Minibinder variants against an NTF2-related export protein

Target, a tetrapod NTF2-related export protein: MAMAVDFKTYADQACKAAEEFVNIYYETMDKRRRALIRLYLDKATLVWNGNVVTGRDDLNNFFEMLPSSEFQVNMLDCQPVHEQATPSQNTVLVVTSGTVKFDGNRQHYFNQNFLLTAQATPTSTVWKIASDCFRFQDWDNN

Starting binder, 82 residues: RREFLRRFLYFFFRDLLEFLYRHFPPEFFSLFEFRLRDLNGDGSYYDVRFDVDDDGDVDVYVYDVNSGELFEFHFPRRDFVQ

Folding the sequences together gives this model.
């Protein structure tokens, strides 16, 4: 009749998964770039500094063209999205901020926001990126 | 130091709100209660709450748990949607 999974237990599990995901994401971005696309859904959308990239093929091409990166995450949180806001999906909002160097060059601050969605398998839950927004922070505005 | 942090937080939340407006109606923003961890500092946390008015404008309240400082930001909805 009623399902008895309380929201706190779901939130704790989702946030733990999101934190592990963030560690995997940036390590993959830095050290296994060619595998990064596996973390995205087929129809995922990325907005990178205002530029929209949609779909796995275009995302893969985009990531392969980026220079080598060295990410450091300085701030992190995650929030499961309440069913009221997205009633048909298990969705977690993940927010990160930190620094990055491309090709060992000048350090940039960045913000990145993800919507992760859960894909159940018979034995586990796999989290994939549905939406991704990355921006260099423009806080040094003269 | 406070002015640097305030500027950093302003742009952090501007980018976050841009993302939220793209994906959610504003009446749901107050359901998000972030506790941002400062991974490279002294273990500080920022407790964050959103307050949305009837027009969809958002006030962001950021409490630095370690220092006790409160930052307040106002973001008009029109800056994100046309």
């Amino acid at each position: 009749m009623a399902m008895a999974v309380d929201f706190k237990t779901y939130a704790d599990q989702a946030c733990k998964a999101a934190e592990e995901f963030v560690n995997i994401y940036y390590e993959t971005m830095d050290k296994r770039r060619r595998a990064l696309i596996r973390l995205y859904l087929d129809k995922a959308t990325l907005v990178w500094n205002g530029n929209v990239v949609t779909g796995r093929d275009d995302l893969n091409n985009f990531f392969e063209m980026l220079p080598s990166s060295e990410f450091q995450v300085n701030m992190l949180d995650c929030q499961p999205v309440h069913e009221q806001a997205t009633p048909s999906q298990n969705t977690v909002l993940v927010v990160t901020s930190g620094t990055v160097k491309f090709d060992g060059n000048r350090q940039h601050y960045f913000n990145q926001n993800f919507l992760l969605t859960a894909q159940a398998t018979p034995t586990s839950t796999v989290w994939k990126i549905a939406s991704d927004c990355f921006r260099f922070q423009d806080w040094d505005n003269n | 130091r406070r002015e640097f942090l305030r500027r950093f937080l302003y742009f952090f939340f501007r980018d976050l709100l841009e993302f939220l407006y793209r994906h959610f109606p504003p009446e749901f923003f107050s359901l998000f209660e972030f506790r941002l961890r400062d991974l490279n500092g002294d273990g500080s946390y920022y407790d964050v709450r959103f307050d949305v008015d009837d027009d969809g404008d958002v006030d962001v309240y950021v409490y630095d748990v370690n220092s006790g400082e409160l930052f307040e930001f106002h973001f008009p909805r029109r800056d994100f949607v046309q």

The site is mostly a face of the target's β-sheet, with hydrophobic Met75, Leu93, Val95 and Leu115 near polar Asn111, Ser131 and Arg135. The binder lays its first helix across this face, while its first strand runs alongside target residues Asn74 to Gln79. All structures and binding changes here are computed, with none measured at the bench.

1. Binder Phe19 to Ala is predicted to be strongly deleterious. From the first helix, the ring packs against target Leu93, Asn113, Phe114, Leu115, Ser131 and Cys133. Alanine only grazes Asn113 and Ser131, and the binder shifts, suggesting that a large side chain here anchors the helix. The starting sequence remains the working design.

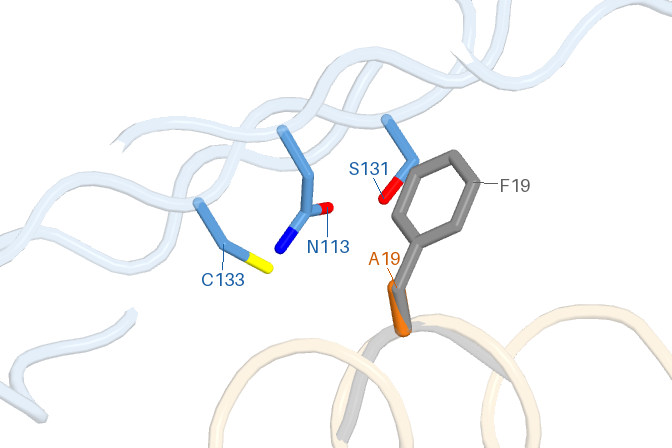
Phe19 to Ala near target Asn113, Ser131 and Cys133, with the old binder laid onto the new pose, the old side chain gray, the new one orange and target residues blue. Throughout, dashed lines are the polar contacts of just the one model drawn; the text counts only contacts that most of the models share.

2. With Phe19 to Tyr and Phe32 to His, predicted affinity is much lower. Tyr19 keeps most of the old packing and adds hydrogen bonds to target Leu115 and Ser131. In a binder loop, His32 hydrogen-bonds to target Gln79 and Pro80 but leaves Leu93. Lost hydrophobic cover may be the cost, though the mutations are not separated here. Neither is kept.

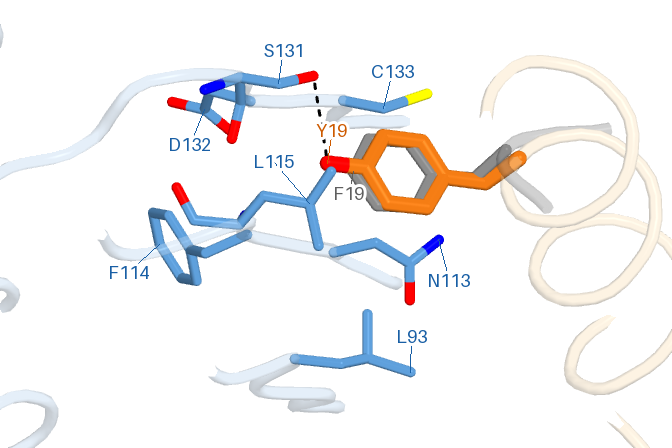
Phe19 to Tyr among target Leu93, Asn113, Leu115, Ser131 and Cys133.

3. A variant combining Asp15 to His, Glu18 to Pro, Leu36 to Phe and Leu39 to Asn is predicted to bind far worse. His15 and Phe36 reach more target residues, but Pro18 loses the salt bridge to target Arg135 and may distort the helix. Asn39 gives up packing on target Val73, Asn74 and Leu76, along with backbone pairing to Asn74. Either loss could matter, and the set is dropped.

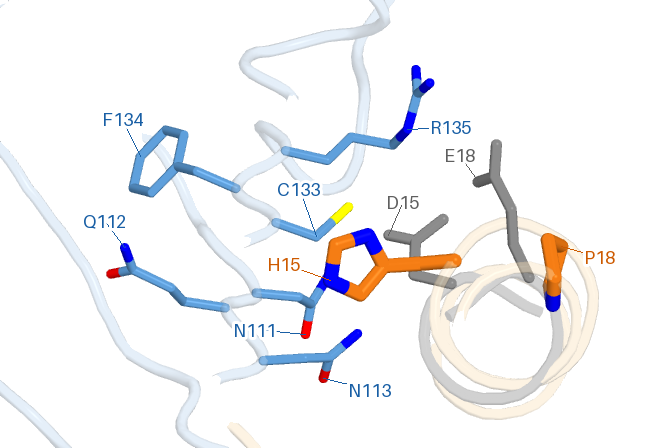
Asp15 to His and Glu18 to Pro near target Asn111, Asn113, Cys133 and Arg135.

4. Phe12 to Leu is predicted to be beneficial. In the first helix, Phe12 touches target Val95, Ser97 and Asn111, whereas leucine touches only Asn111; binder Leu36 also picks up target Leu76. The contacts do not readily explain the gain, although a smaller side chain may let the helix settle more comfortably. Leu12 enters the working design.

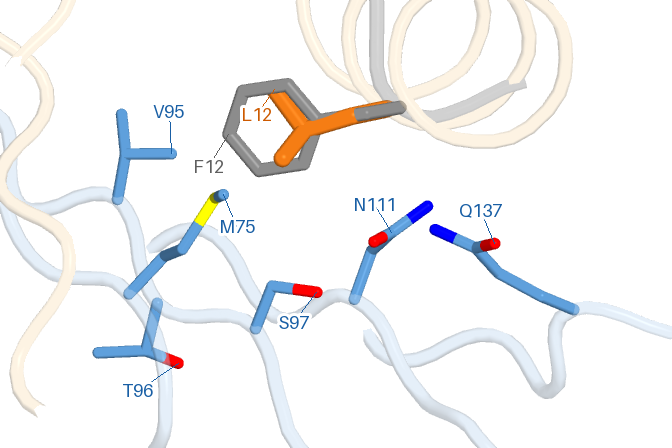
Phe12 to Leu beside target Val95, Ser97 and Asn111.

5. Predicted affinity is higher with Arg35 to His and Asp38 to Gly, both in the first strand. Position 35 keeps its backbone hydrogen bond to target Asp77, and position 38 stays marginal. Elsewhere, binder Phe8, Phe32 and Leu36 gain target Ser97, Val81 and Asp77 respectively, while Leu36 loses Leu76. The benefit may come from a small adjustment in fit, and both mutations are carried forward.

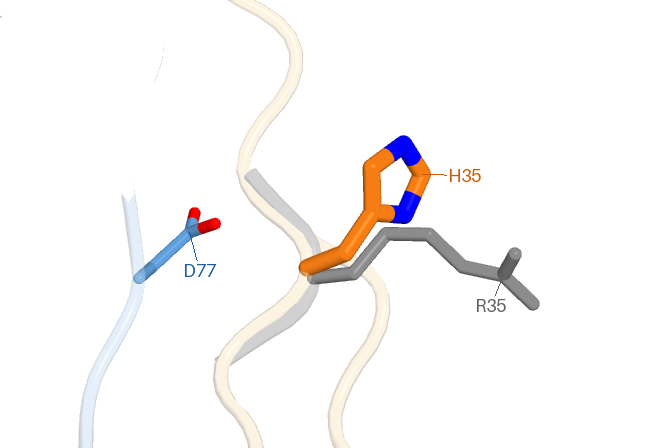
Arg35 to His beside target Asp77.

6. Together, Arg14 to Lys, Asp15 to Glu, His23 to Tyr and Phe24 to Ile are predicted to be deleterious. Position 14 has no stable contact either way. Glu15 trades a hydrogen bond with target Asn111 for a salt bridge with Arg135. Tyr23 loses the hydrogen bond to target Ser131, and Ile24 keeps Val81 but loses Ala85 and Leu115. These losses plausibly outweigh the new charge pair, and none of the mutations is retained.

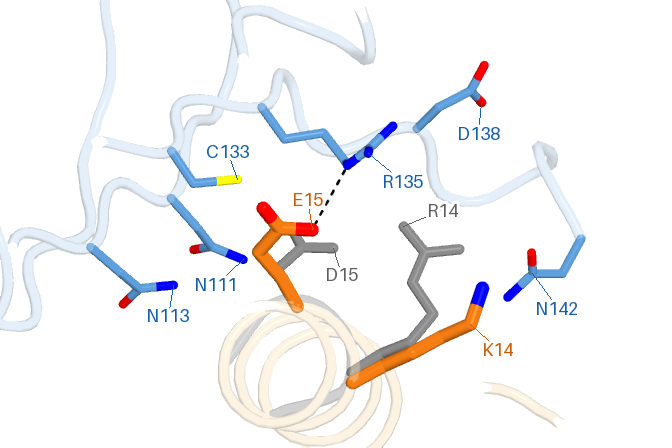
Asp15 to Glu and Arg14 to Lys near target Asn111, Arg135 and Asp138.

7. Phe11 to Asp is predicted to be neutral. This helix position keeps its backbone hydrogen bond to target Asn111 and its packing on Gln137, exchanging contact with Trp139 for a hydrogen bond to the Asp138 backbone. The ring appears dispensable, but the working design stays as it is.

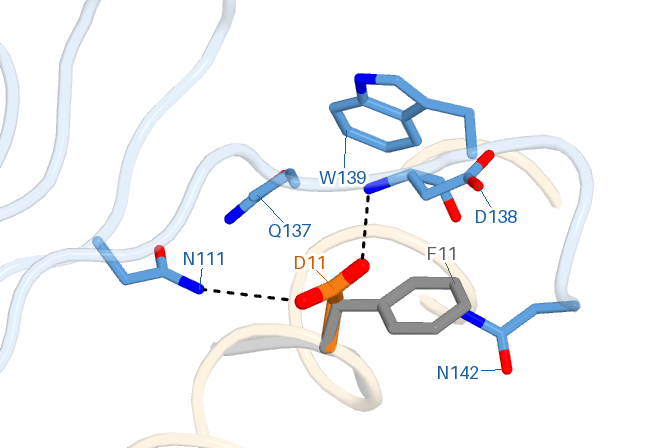
Phe11 to Asp near target Asn111, Gln137, Asp138 and Trp139.

8. Glu33 to Gln leaves predicted affinity about the same and is not adopted. Both versions of this loop residue hydrogen-bond to target Gln79 through the binder's backbone, which probably explains why removing the charge matters little.

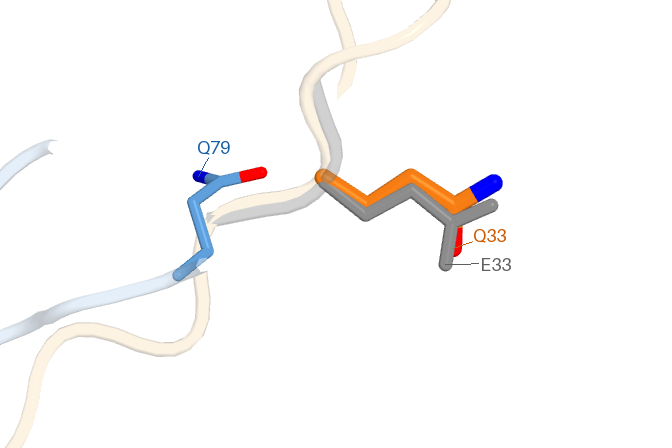
Glu33 to Gln beside target Gln79.

9. Phe11 to Ser is predicted to bind about as well as the working design. Serine loses target Trp139 and adds a hydrogen bond to Asn111, while binder Leu12 slips off Asn111. A small polar residue seems to serve as well as the ring. Phe11 stays.

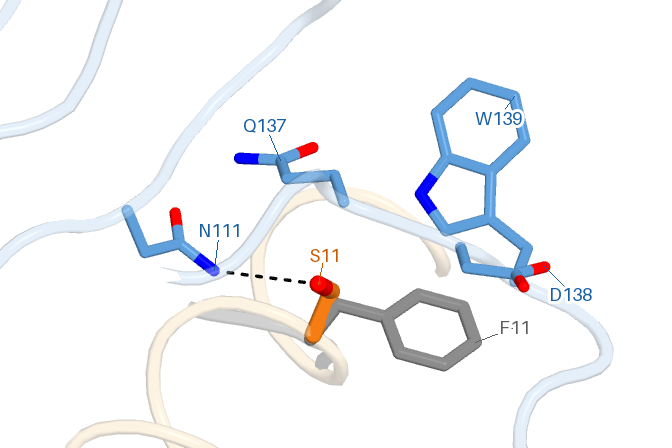
Phe11 to Ser near target Asn111, Gln137 and Trp139.

10. For Phe11 to Tyr, the predicted effect is neutral. Tyrosine reproduces the contacts with target Asn111, Gln137 and Trp139, and its hydroxyl finds no hydrogen-bond partner on the target. The working design is unchanged.

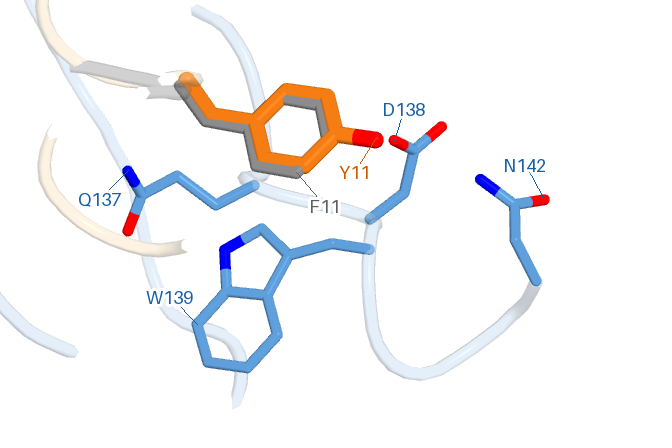
Phe11 to Tyr near target Gln137 and Trp139.

11. The combination of Leu5 to Arg, Phe11 to Asp, Asp15 to Gln and Leu36 to Phe is predicted to bind better. Position 5 makes no stable contact before or after, and Asp11 hydrogen-bonds to target Trp139. The longer Gln15 reaches the backbone of both target Asn111 and Cys133. Phe36 adds target Leu76 to its packing on Met75, Asp77 and Val95, and binder Leu39 and Asn40 now meet target Asn23.

Since Asp11 alone was predicted neutral, Gln15 and Phe36 are plausible contributors, though neither is isolated. All four join the working design.

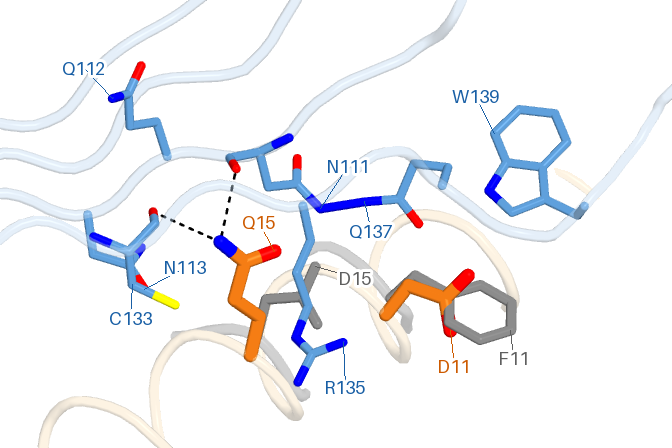
Asp15 to Gln and Phe11 to Asp near target Asn111, Cys133, Arg135, Gln137 and Trp139.

12. Predicted affinity is far lower with Leu12 to Ile, Glu18 to Asp, Phe19 to Met and Phe32 to Ala. Ile12 still touches target Asn111, but the shorter Asp18 loses the Arg135 salt bridge. Met19 gives up target Leu93 and Cys133, and Ala32 gives up Val81 and Leu93. Removing two rings from around Leu93 is a likely contributor. The variant is set aside.

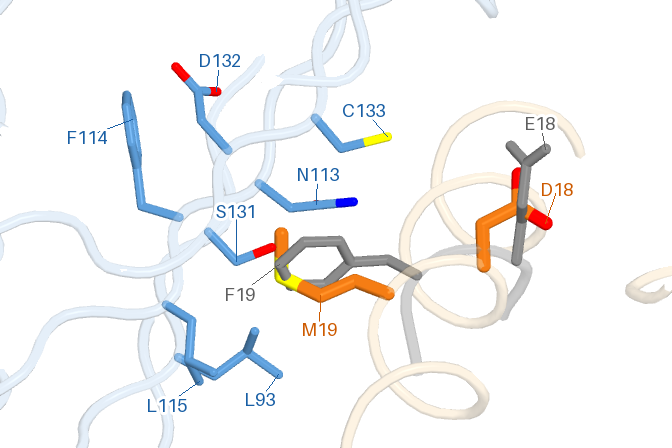
Phe19 to Met and Glu18 to Asp, with target Leu93, Asn113, Leu115 and Cys133.

13. Asp11 to Tyr with His35 to Tyr is predicted to be strongly deleterious. Tyr11 packs on target Trp139 but loses the hydrogen bond to it and the contact with Gln137. Tyr35 keeps the backbone bond to target Asp77, while binder Leu39 and Asn40 move from target Asn23, with Leu39 turning toward Val73 and Asn74. Tyr11 was tolerated earlier, which casts suspicion on Tyr35, though the surrounding sequence has since changed. Neither is kept.

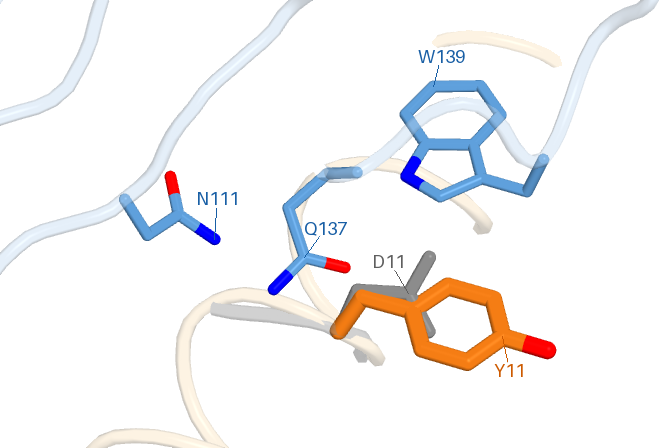
Asp11 to Tyr near target Asn111, Gln137 and Trp139.

14. Phe19 to Tyr, this time alone, is predicted to be neutral. The ring retains nearly all its packing, and hydrogen bonds form to target Ser131 and the Leu115 backbone, perhaps just repaying the cost of burying a hydroxyl. This points to His32 as the likelier problem in variant 2, albeit in a different background. Phe19 stays.

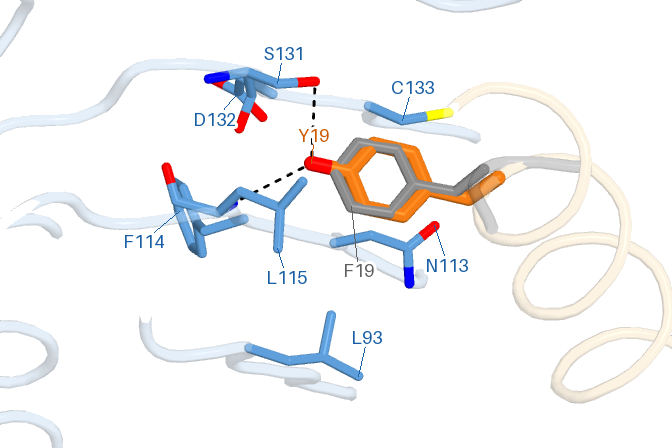
Phe19 to Tyr among target Leu93, Asn113, Phe114, Leu115, Ser131 and Cys133.

15. With Leu12 to Ile, Glu18 to Asp, Phe24 to Pro and Gly38 to Leu, the binder is predicted to bind much worse. The model cannot place it reliably, so no new contacts can be read. The mutations put at risk Glu18's salt bridge to target Arg135 and Phe24's packing on target Val81, Ala85 and Leu115, but the cause is unresolved. All are discarded.

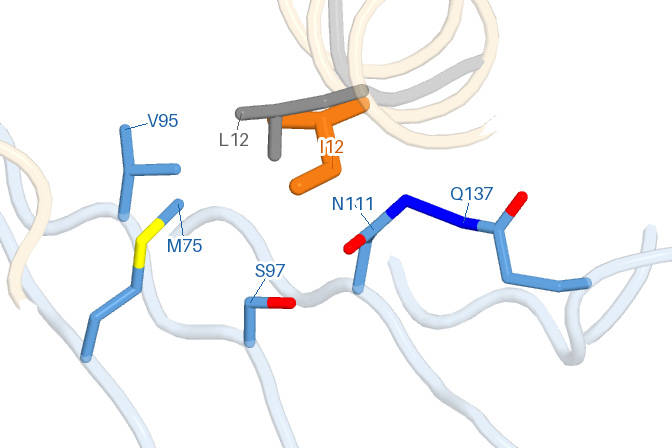
Leu12 to Ile near target Val95, Ser97 and Asn111, with the variant laid onto the earlier design's pose.

16. His35 to Pro gives much lower predicted affinity. The backbone hydrogen bond to target Asp77, shared by arginine, histidine and tyrosine here, disappears. Proline has no amide hydrogen and fits poorly in strands, so it probably disturbs the pairing. Binder Phe36 also loses target Leu76, and Leu39 and Asn40 lose target Asn23. His35 is retained.

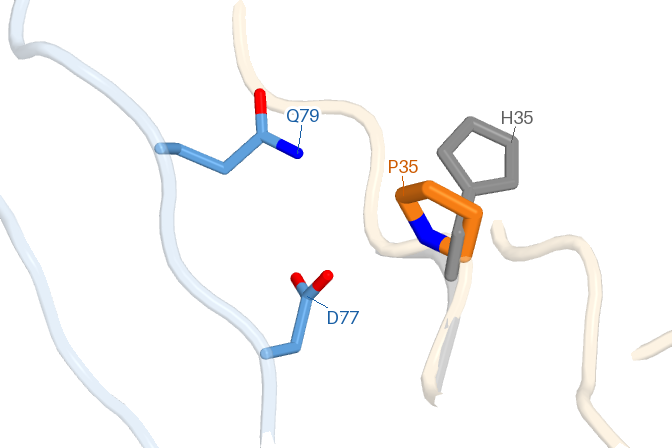
His35 to Pro beside target Asp77 and Gln79.

17. Asp11 to Gln plus Leu20 to Val is predicted to be strongly deleterious. Gln11 loses the hydrogen bond to target Trp139. In the same helix, the shorter Val20 only brushes target Leu93, where leucine packed, and binder Phe32 loses target Val81 and Leu93. Given the earlier tolerance at position 11, Val20 is the likelier cause, though it is not tested alone. The pair is dropped.

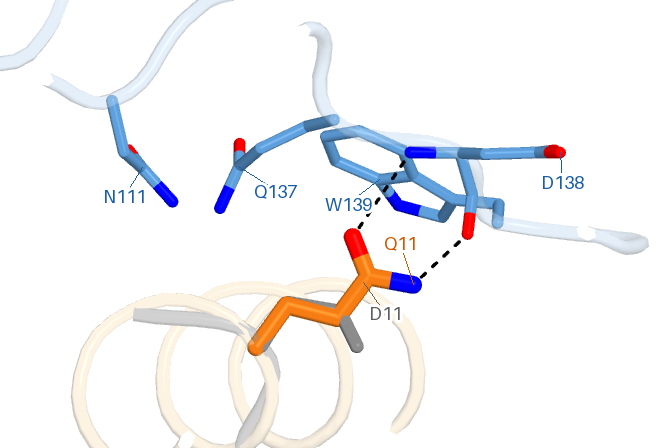
Asp11 to Gln near target Asn111, Gln137 and Trp139.

18. The variant with Gln15 to Glu and Phe32 to Tyr is predicted to bind worse. Glu15 forms a salt bridge with target Arg135 but loses the hydrogen bonds to the Asn111 and Cys133 backbone, possibly because a carboxylate cannot donate them. Tyr32 keeps target Gln79 and loses Val81 and Leu93. Either change could be responsible, and neither is adopted.

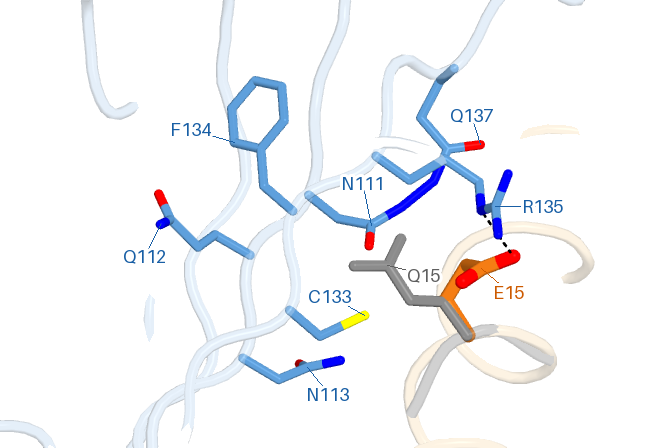
Gln15 to Glu near target Asn111, Cys133 and Arg135.

The best design overall is variant 11, which carries Arg5, Asp11, Leu12, Gln15, His35, Phe36 and Gly38. It is predicted to bind far better than the starting binder, with a confidently modelled interface.

Final sequence: RREFRRRFLYDLFRQLLEFLYRHFPPEFFSLFEFHFRGLNGDGSYYDVRFDVDDDGDVDVYVYDVNSGELFEFHFPRRDFVQ

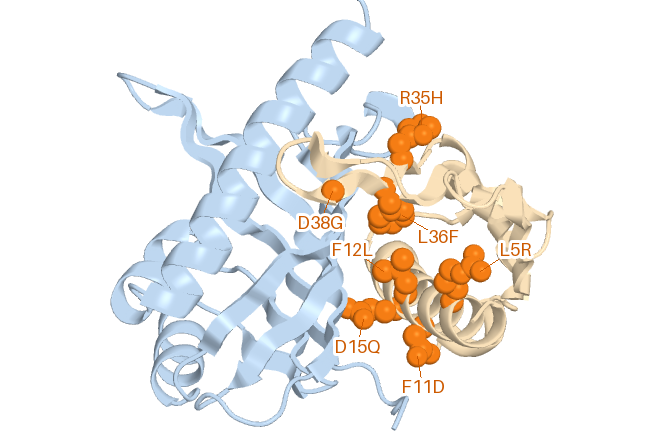
The final complex, with the target pale blue, the binder pale orange and side chains that differ from the start as orange spheres.

For this target, the predictions favor an aromatic ring at binder position 19, Phe or Tyr, over target Leu93, Leu115 and Cys133. Around it they favor hydrophobic cover from Leu20, Phe24 and Phe32 on the target's Val81, Leu93 and Leu115, although the evidence for these comes from combined mutations. At binder position 12, leucine is preferred to phenylalanine.

The best predicted polar arrangement has binder Gln15 bonding to the target backbone at Asn111 and Cys133, Glu18 pairing with target Arg135, and His23 bonding to target Ser131. Along the strand, it preserves backbone hydrogen bonds from binder positions 33, 35 and 37 to target Gln79, Asp77 and Leu76. It also includes His35 and Gly38, which improved the prediction as a pair, and Phe36 over target Met75 and Val95. Binder position 11 accepts Phe, Tyr, Asp or Ser in single mutations, and position 33 accepts Glu or Gln.

The predictions argue most directly against alanine at binder position 19 and proline at 35. More tentatively, they disfavor tyrosine at 35, glutamate at 15, and replacing Glu18, Leu20, Phe24 or Phe32, since every variant with one of those changes is predicted to bind worse.